Designing a minibinder against Ehrlichia ribosome-binding factor A

The target is ribosome-binding factor A from Ehrlichia.

Target sequence: MIYKSESFRNLKVASVLNRAISRVLMQDICLFNSHITISKVEVSSDIRDATVFVIISQECSDKEALIKELNDSSYFIRKAIFSYVDLRYIPRLYFKLDYCFDNLVRVNQILESK

Starting binder sequence: SEDEPMAQIYRMLESGNSEFLIKLLRFILEPIEQNGLEDDPEFKQLARVAREGIRIYEEREAENQ

Here is the predicted structure of the unmutated complex.
Amino acid sequence: MIYKSESFRNLKVASVLNRAISRVLMQDICLFNSHITISKVEVSSDIRDATVFVIISQECSDKEALIKELNDSSYFIRKAIFSYVDLRYIPRLYFKLDYCFDNLVRVNQILESK
Amino acid sequence: SEDEPMAQIYRMLESGNSEFLIKLLRFILEPIEQNGLEDDPEFKQLARVAREGIRIYEEREAENQ
Repeated sequence: MIYKSESFRNLKVASVLNRAISRVLMQDICLFNSHITISKVEVSSDIRDATVFVIISQECSDKEALIKELNDSSYFIRKAIFSYVDLRYIPRLYFKLDYCFDNLVRVNQILESK
Repeated sequence: SEDEPMAQIYRMLESGNSEFLIKLLRFILEPIEQNGLEDDPEFKQLARVAREGIRIYEEREAENQ
């Protein structure tokens, strides 16, 4: 049995970041008039980097531009979540699209048409 | 340093929609001011950067009149 406090810390950090980042993004509903949902957060083993996977609503015509805007703002997003997290060190944030939901919708559409 | 975050603000104000950035800077600044943390070493630089970024944005909006 291998027990590592770092494994539990990484999972806790990911959960804390998901909640805090979600709160910040929900306050900016005017960005591209799009709704952003965080599907998961993956934290590096040294807890210096976090990848935030997002689902962007179908109304958004340019999801890649929105991801670029989030990444351009990541320094300030990281600072904005500071008051919502009890972390000694907040990882650097990287935003990526989560294509899993879009893929499921596409598959369902194909199956329904048959 | 102060110069790196301010350079990022200038770049963002030039390259895209400034409304998200400004809302984010205000969201950062509000709890710092509400808790009297403007002079706290952890928050002092962040508060200064946020305040200056908002000021630059508001001056640009005034000049468009």

All structures and binding effects described here are computed, not measured.

The first step, F20M/K23A in the binder's second helix, is predicted to bind better than the start. Binder F20 lies against target L25, L31, S73 and I77, whereas the flexible methionine keeps L31 and turns toward E69 and L70. Binder K23 only grazes target D28, while alanine sits against I29. A small nonpolar residue may suit this spot better than a long charged one, though neither swap is tested separately. Both carry forward.

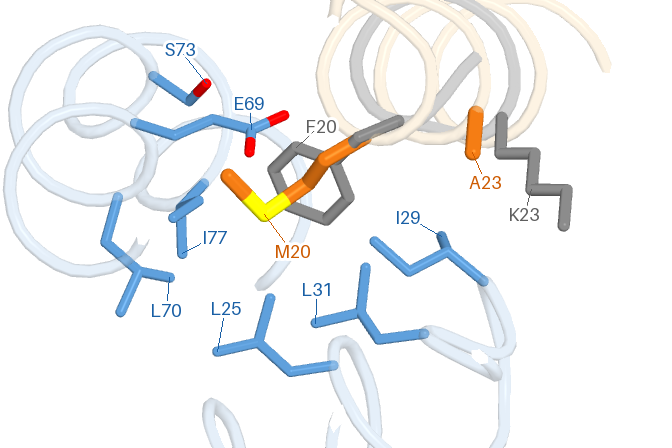
F20M/K23A, with old side chains in gray, new ones in orange, and target residues including I29, L31, E69 and L70 in blue. Throughout, dashed lines are the polar contacts of just the one model drawn; the text follows the consensus of the predictions, so the two can differ.

Next comes L24M, in the same helix, which is far inferior by the score to the best design so far. The leucine nestles among target I29, F76 and I77; with methionine, the binder cannot be placed reliably. Both residues are hydrophobic, so leucine's branched shape probably matters. L24 stays.

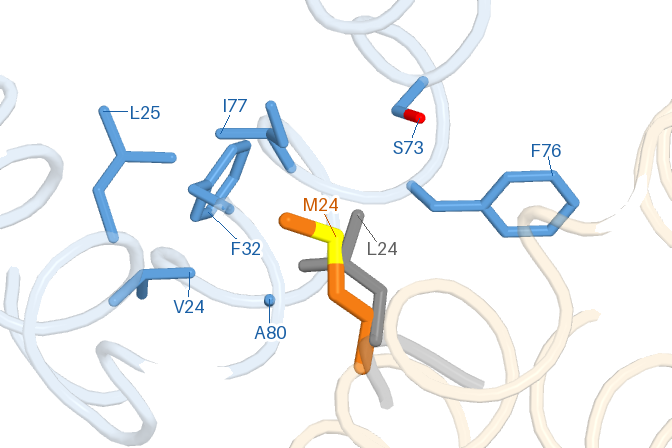
L24M among target residues including F76, I77 and A80.

With A23R, the design is predicted to bind worse. Arginine keeps alanine's contact with target I29, adds L31 and hydrogen bonds to the backbone of D28. Meanwhile, binder F27 trades target D28 for V24. The added contacts bring no net benefit, perhaps because confining a long charged chain beside nonpolar residues is costly. Alanine is kept.

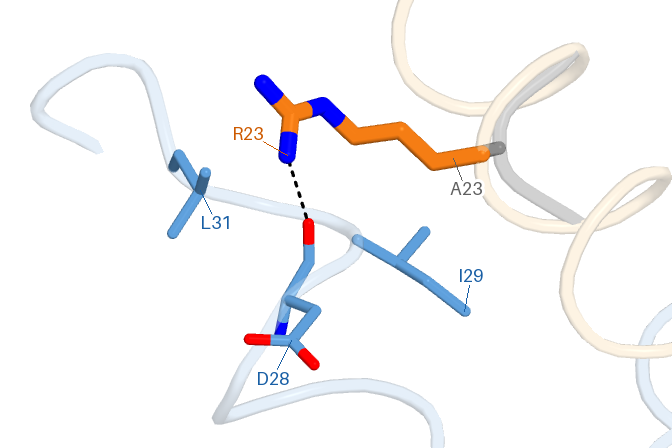
A23R beside target D28, I29 and L31.

The swap I28W, further along the second helix, is inferior by the score. Isoleucine fits against target F76, K79 and A80. With tryptophan the binder adopts a different pose, in which this residue meets target F101 and V105 and makes a backbone hydrogen bond to N108. The double ring may be too bulky for the original site, and the swap is dropped.

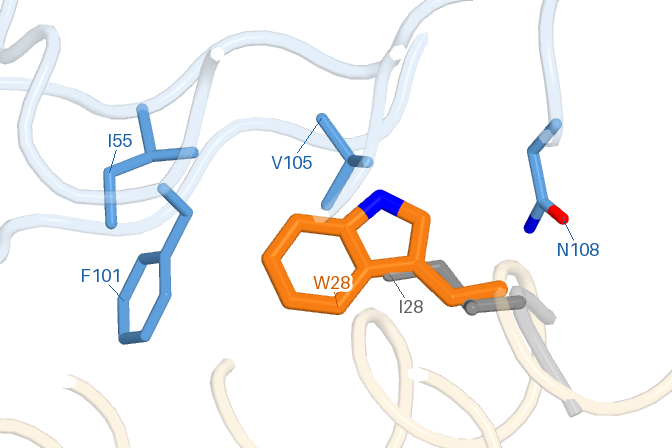
I28W with target I55, F101, V105 and N108, the old binder overlaid on the new pose.

In the first helix, M12R is predicted to bind worse than the best design so far. Methionine rests on target D72 and S73. Arginine forms a salt bridge with target E69 and hydrogen bonds to S73 and the D72 backbone, but binder Q8 loses its own bond to that backbone. In this setting, the new polar contacts may not repay the cost of shedding water. The swap is not adopted at this step.

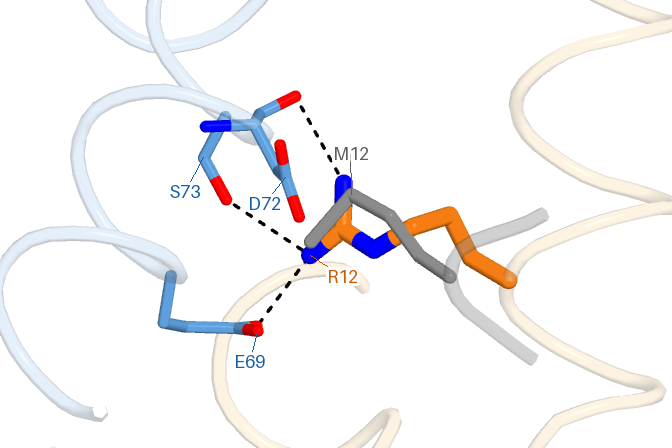
M12R near target E69, D72 and S73.

The next step, L24D, makes predicted binding far worse. Leucine's contacts with target I29, F76 and I77 give way to a complex with no dependable arrangement. Aspartate is branched but shorter and charged, so the two swaps at this position together suggest a need for both leucine's shape and its nonpolar surface. L24 is retained.

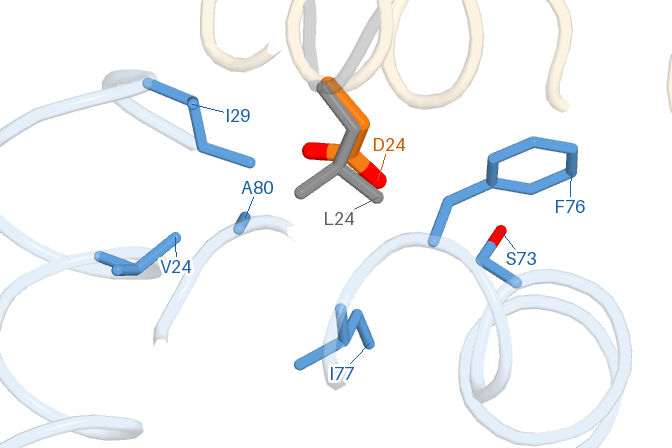
L24D overlaid on the earlier design's pose, with target residues including I29, F76 and I77.

The combination E19I/F27Y/I28N, all in the second helix, is far inferior by the score. Binder position 19 goes from no lasting contact to brushing target L31. Tyrosine at 27 adds hydrogen bonds to target D28 and Y84, which phenylalanine only touches. Asparagine at 28 bonds to the backbone of target F76 and A80 but gives up isoleucine's packing against F76 and K79. That loss is a plausible cause, although this step cannot separate the three swaps. The combination is set aside.

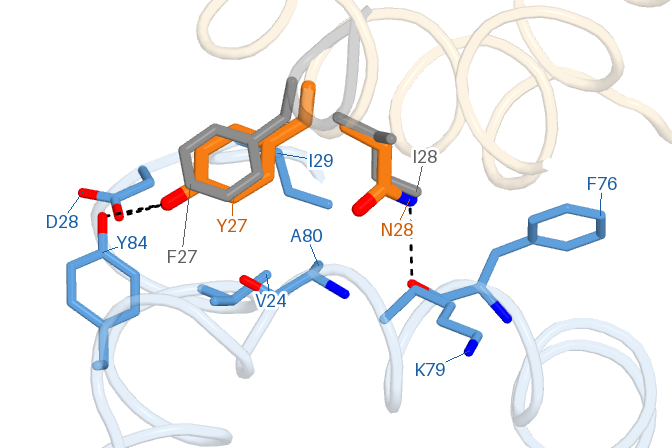
F27Y/I28N with target residues including D28, F76, K79, A80 and Y84.

Taken alone, F27Y is superior by the score and joins the best design so far. The ring keeps its contacts with target D28, I29, A80 and Y84, adds V24, and now hydrogen bonds to D28 and Y84. Tyrosine seems to suit this site because its hydroxyl finds polar partners without sacrificing aromatic packing. The previous loss therefore points to E19I, I28N or both.

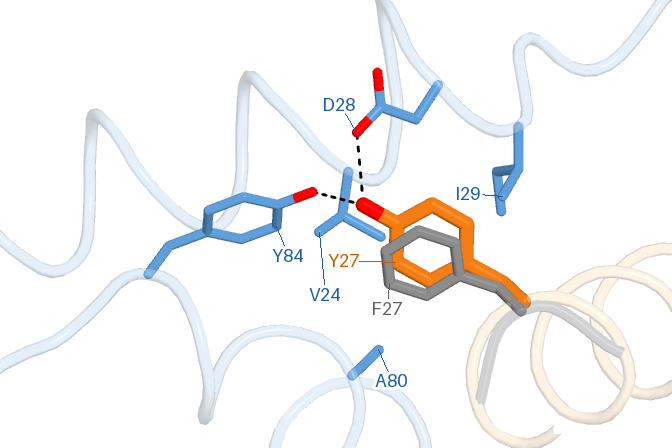
F27Y among target V24, D28, I29, A80 and Y84.

The step P5L/M12R/M20F, spanning the first two helices, is predicted to bind better, and all three swaps carry forward. Leucine at 5 keeps target Y75 but loses proline's contact with F76, and it may steady the helix. Arginine at 12 adds hydrogen bonds to target S73 and the D72 backbone, while binder Q8 again loses its bond. Where M20 reaches target E69 and L70, the restored phenylalanine also touches target L25, I29, F32, S73 and I77.

That broader packing is an appealing explanation, but no single swap can take the credit. M12R alone was unfavorable earlier, so it may either depend on its surroundings or be carried by its companions. Likewise, F20M need not have contributed to the first step's gain.

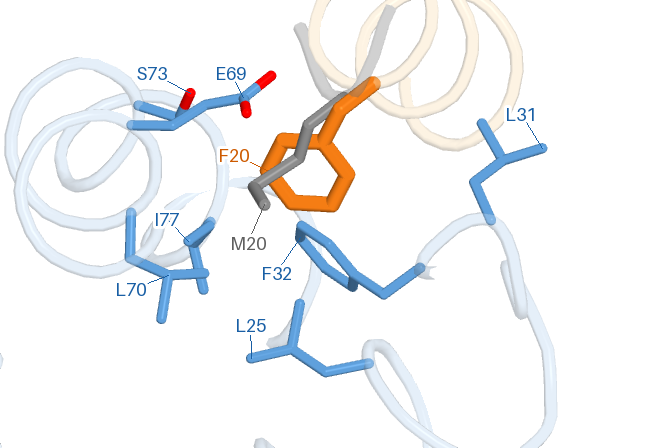
M20F with target residues including L25, F32, L70 and I77.

With L5H/N17S, predicted binding is far worse. Histidine touches target Y75 as leucine does, and serine in the binder's loop grazes target E69 as asparagine does. These contacts explain little. Elsewhere, binder A23 loses target L31, binder L24 loses target I29, and binder Y27 loses its hydrogen bond to target D28, suggesting that the second helix sits less well. Neither swap is kept.

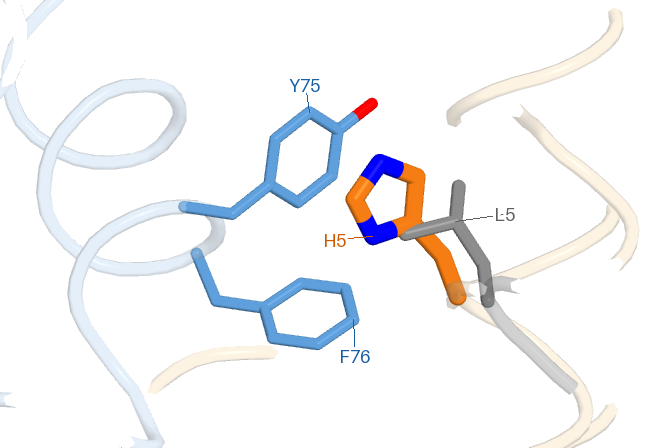
L5H beside target Y75 and F76.

The set E19G/A23I/L24M is far inferior by the score and is discarded. Beforehand, binder E19 brushes target L31, binder A23 rests on it, and binder L24 meets target I29, F76 and I77. Afterward, no trustworthy placement emerges. L24M had this effect alone and may suffice here, though glycine could also loosen the helix and isoleucine could crowd position 23.

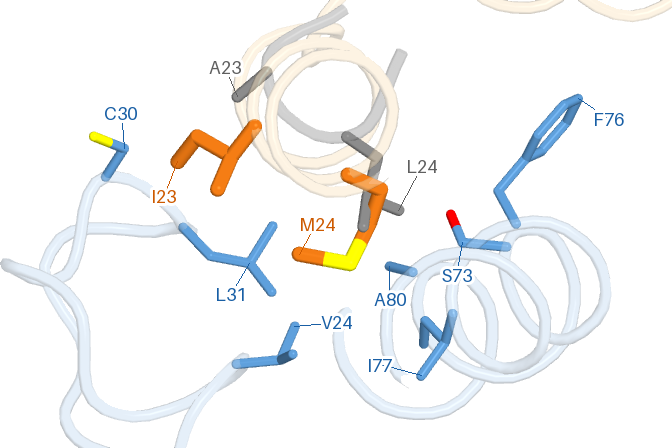
A23I/L24M with target residues including L31, F76 and I77.

For L5H/F20M/E30R, the prediction is much worse binding. Histidine at 5 still meets target Y75, and binder position 30 makes no consistent contact with either charge. Methionine at 20 gains target L31 but loses the ring's contacts with target L25, I29, S73 and I77. Thinner hydrophobic packing is a likely contributor, although the other swaps may share the cost. The best design so far stands.

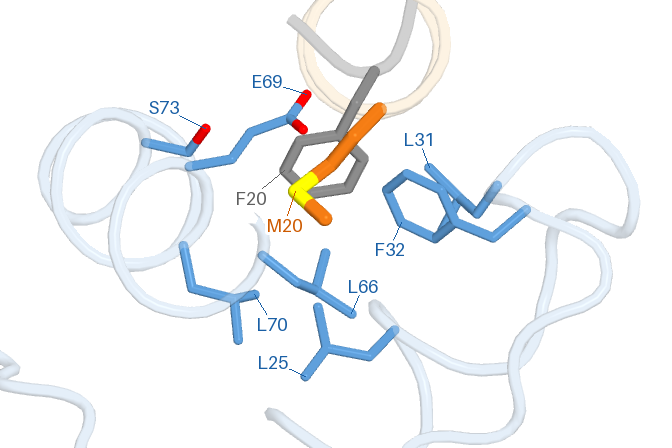
F20M with target residues including L25, L31, F32 and L70.

Swapping in R12Y/L21K/A23L gives a design far inferior by the score. The original binder residues all touch the target: R12 at D72 and S73, L21 at F76, and A23 at L31. The variant's position is too uncertain for its contacts to be read. A charge beside target F76, the loss of arginine's hydrogen bonds and extra bulk at 23 are all possible causes. None of the swaps is retained.

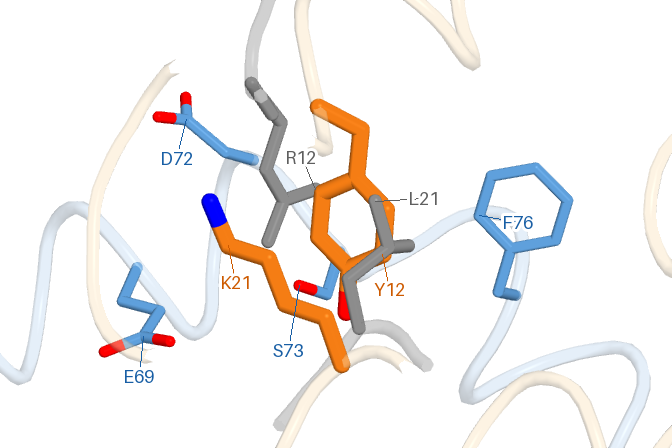
R12Y/L21K overlaid on the earlier design's pose, with target E69, D72, S73 and F76.

The pair L5H/L25F is predicted to bind far worse. Histidine at 5 touches target F76 as well as Y75, and phenylalanine at 25 meets F76 as leucine does. However, binder F20, A23 and L24 lose target F32, L31 and I29, respectively. Added bulk around target F76 may shift the second helix, with either swap potentially responsible. Both leucines stay.

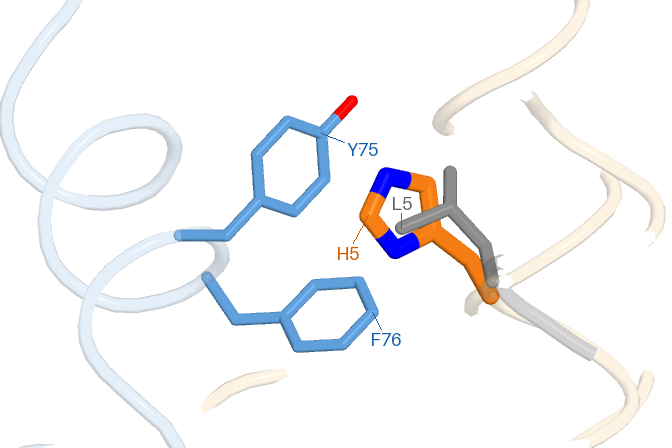
L5H shown with target Y75 and F76.

By the score, R12K/N17S is far inferior, and it is not carried forward. Lysine keeps the hydrogen bond to target S73 and gains a salt bridge with E69, but lacks arginine's contacts with D72. Serine at 17 now hydrogen bonds to target E69 too. Meanwhile, binder A23 parts from target L31, and binder L24 and Y27 part from target I29. The new polar contacts apparently do not compensate for the lost packing.

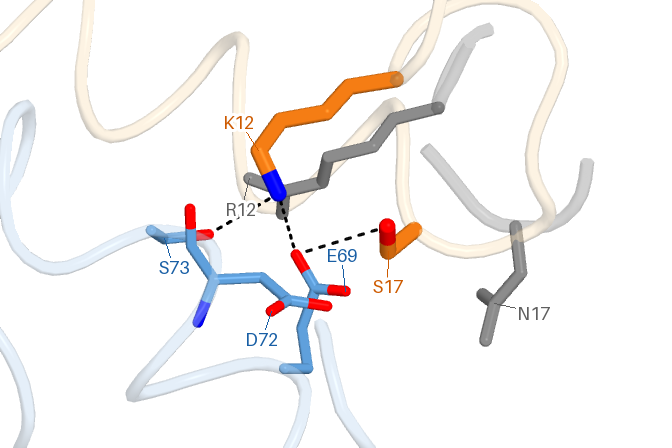
R12K/N17S near target E69, D72 and S73.

Combining L5H/R12K/F20M also leaves predicted binding far worse. Histidine at 5 adds target F76 to Y75, but lysine at 12 only skims target D72, without arginine's hydrogen bonds. Methionine at 20 retains just target F32, E69 and L70. Binder Q8 regains its bond to the target D72 backbone, which seems too little to offset these losses. The swaps are left behind.

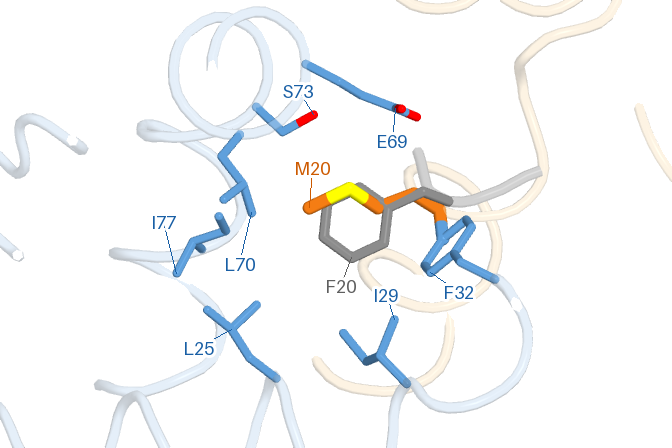
F20M among target residues including L25, I29, F32 and I77.

On its own, L25F is far inferior by the score, so leucine remains. Either side chain touches target F76, but with phenylalanine, binder F20, A23 and L24 again lose target F32, L31 and I29. The larger ring probably nudges the helix out of its preferred seat. Because this swap reproduces the losses of L5H/L25F, that pair says little about histidine itself.

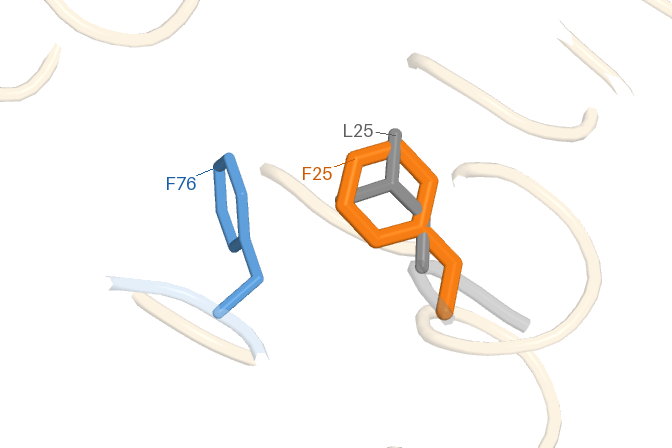
L25F beside target F76.

The best design overall carries P5L/M12R/K23A/F27Y, with position 20 back at its original phenylalanine. It is predicted to bind far better than the start, and its interface is modelled with confidence.

Final binder sequence: SEDELMAQIYRRLESGNSEFLIALLRYILEPIEQNGLEDDPEFKQLARVAREGIRIYEEREAENQ

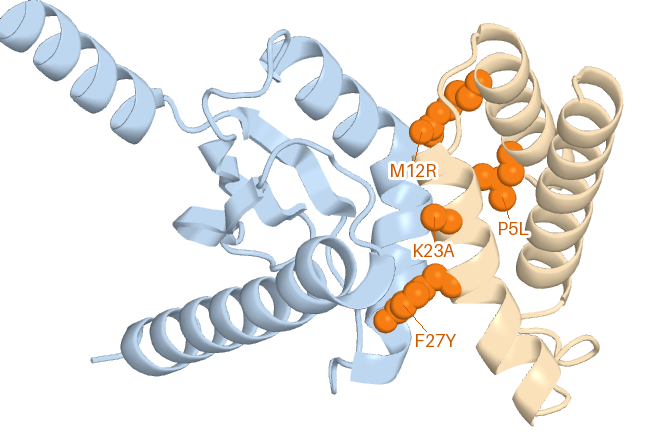
The whole final complex, with the target in pale blue, the binder in pale orange and side chains that differ from the start as orange spheres.

The predictions favor a binder that surrounds target F76 with closely fitting aliphatic side chains: I9 from the first helix, L21, L24, L25 and I28 from the second, and L46 and V49 from the third. The second helix carries most of the interface and also presents two aromatic rings. Binder F20 spans the patch around target L25, I29, F32 and I77, while binder Y27 combines packing with hydrogen bonds to target D28 and Y84. F27Y is the only gain traced to a single swap.

Around this core, the favored binder has a small alanine at 23, arginine at 12 facing target D72 and S73, and leucine at 5 against target Y75. The evidence for the last two is weaker, since they improve the design only as part of a group.

The predictions argue against methionine or aspartate at binder position 24, arginine at 23, and large rings at 25 or 28. Histidine at 5, lysine at 12 or 21, serine at 17 and asparagine at 28 appear only in unfavorable combinations, so their individual costs remain uncertain. Overall, added hydrogen bonds and salt bridges appear most useful when the hydrophobic fit stays intact.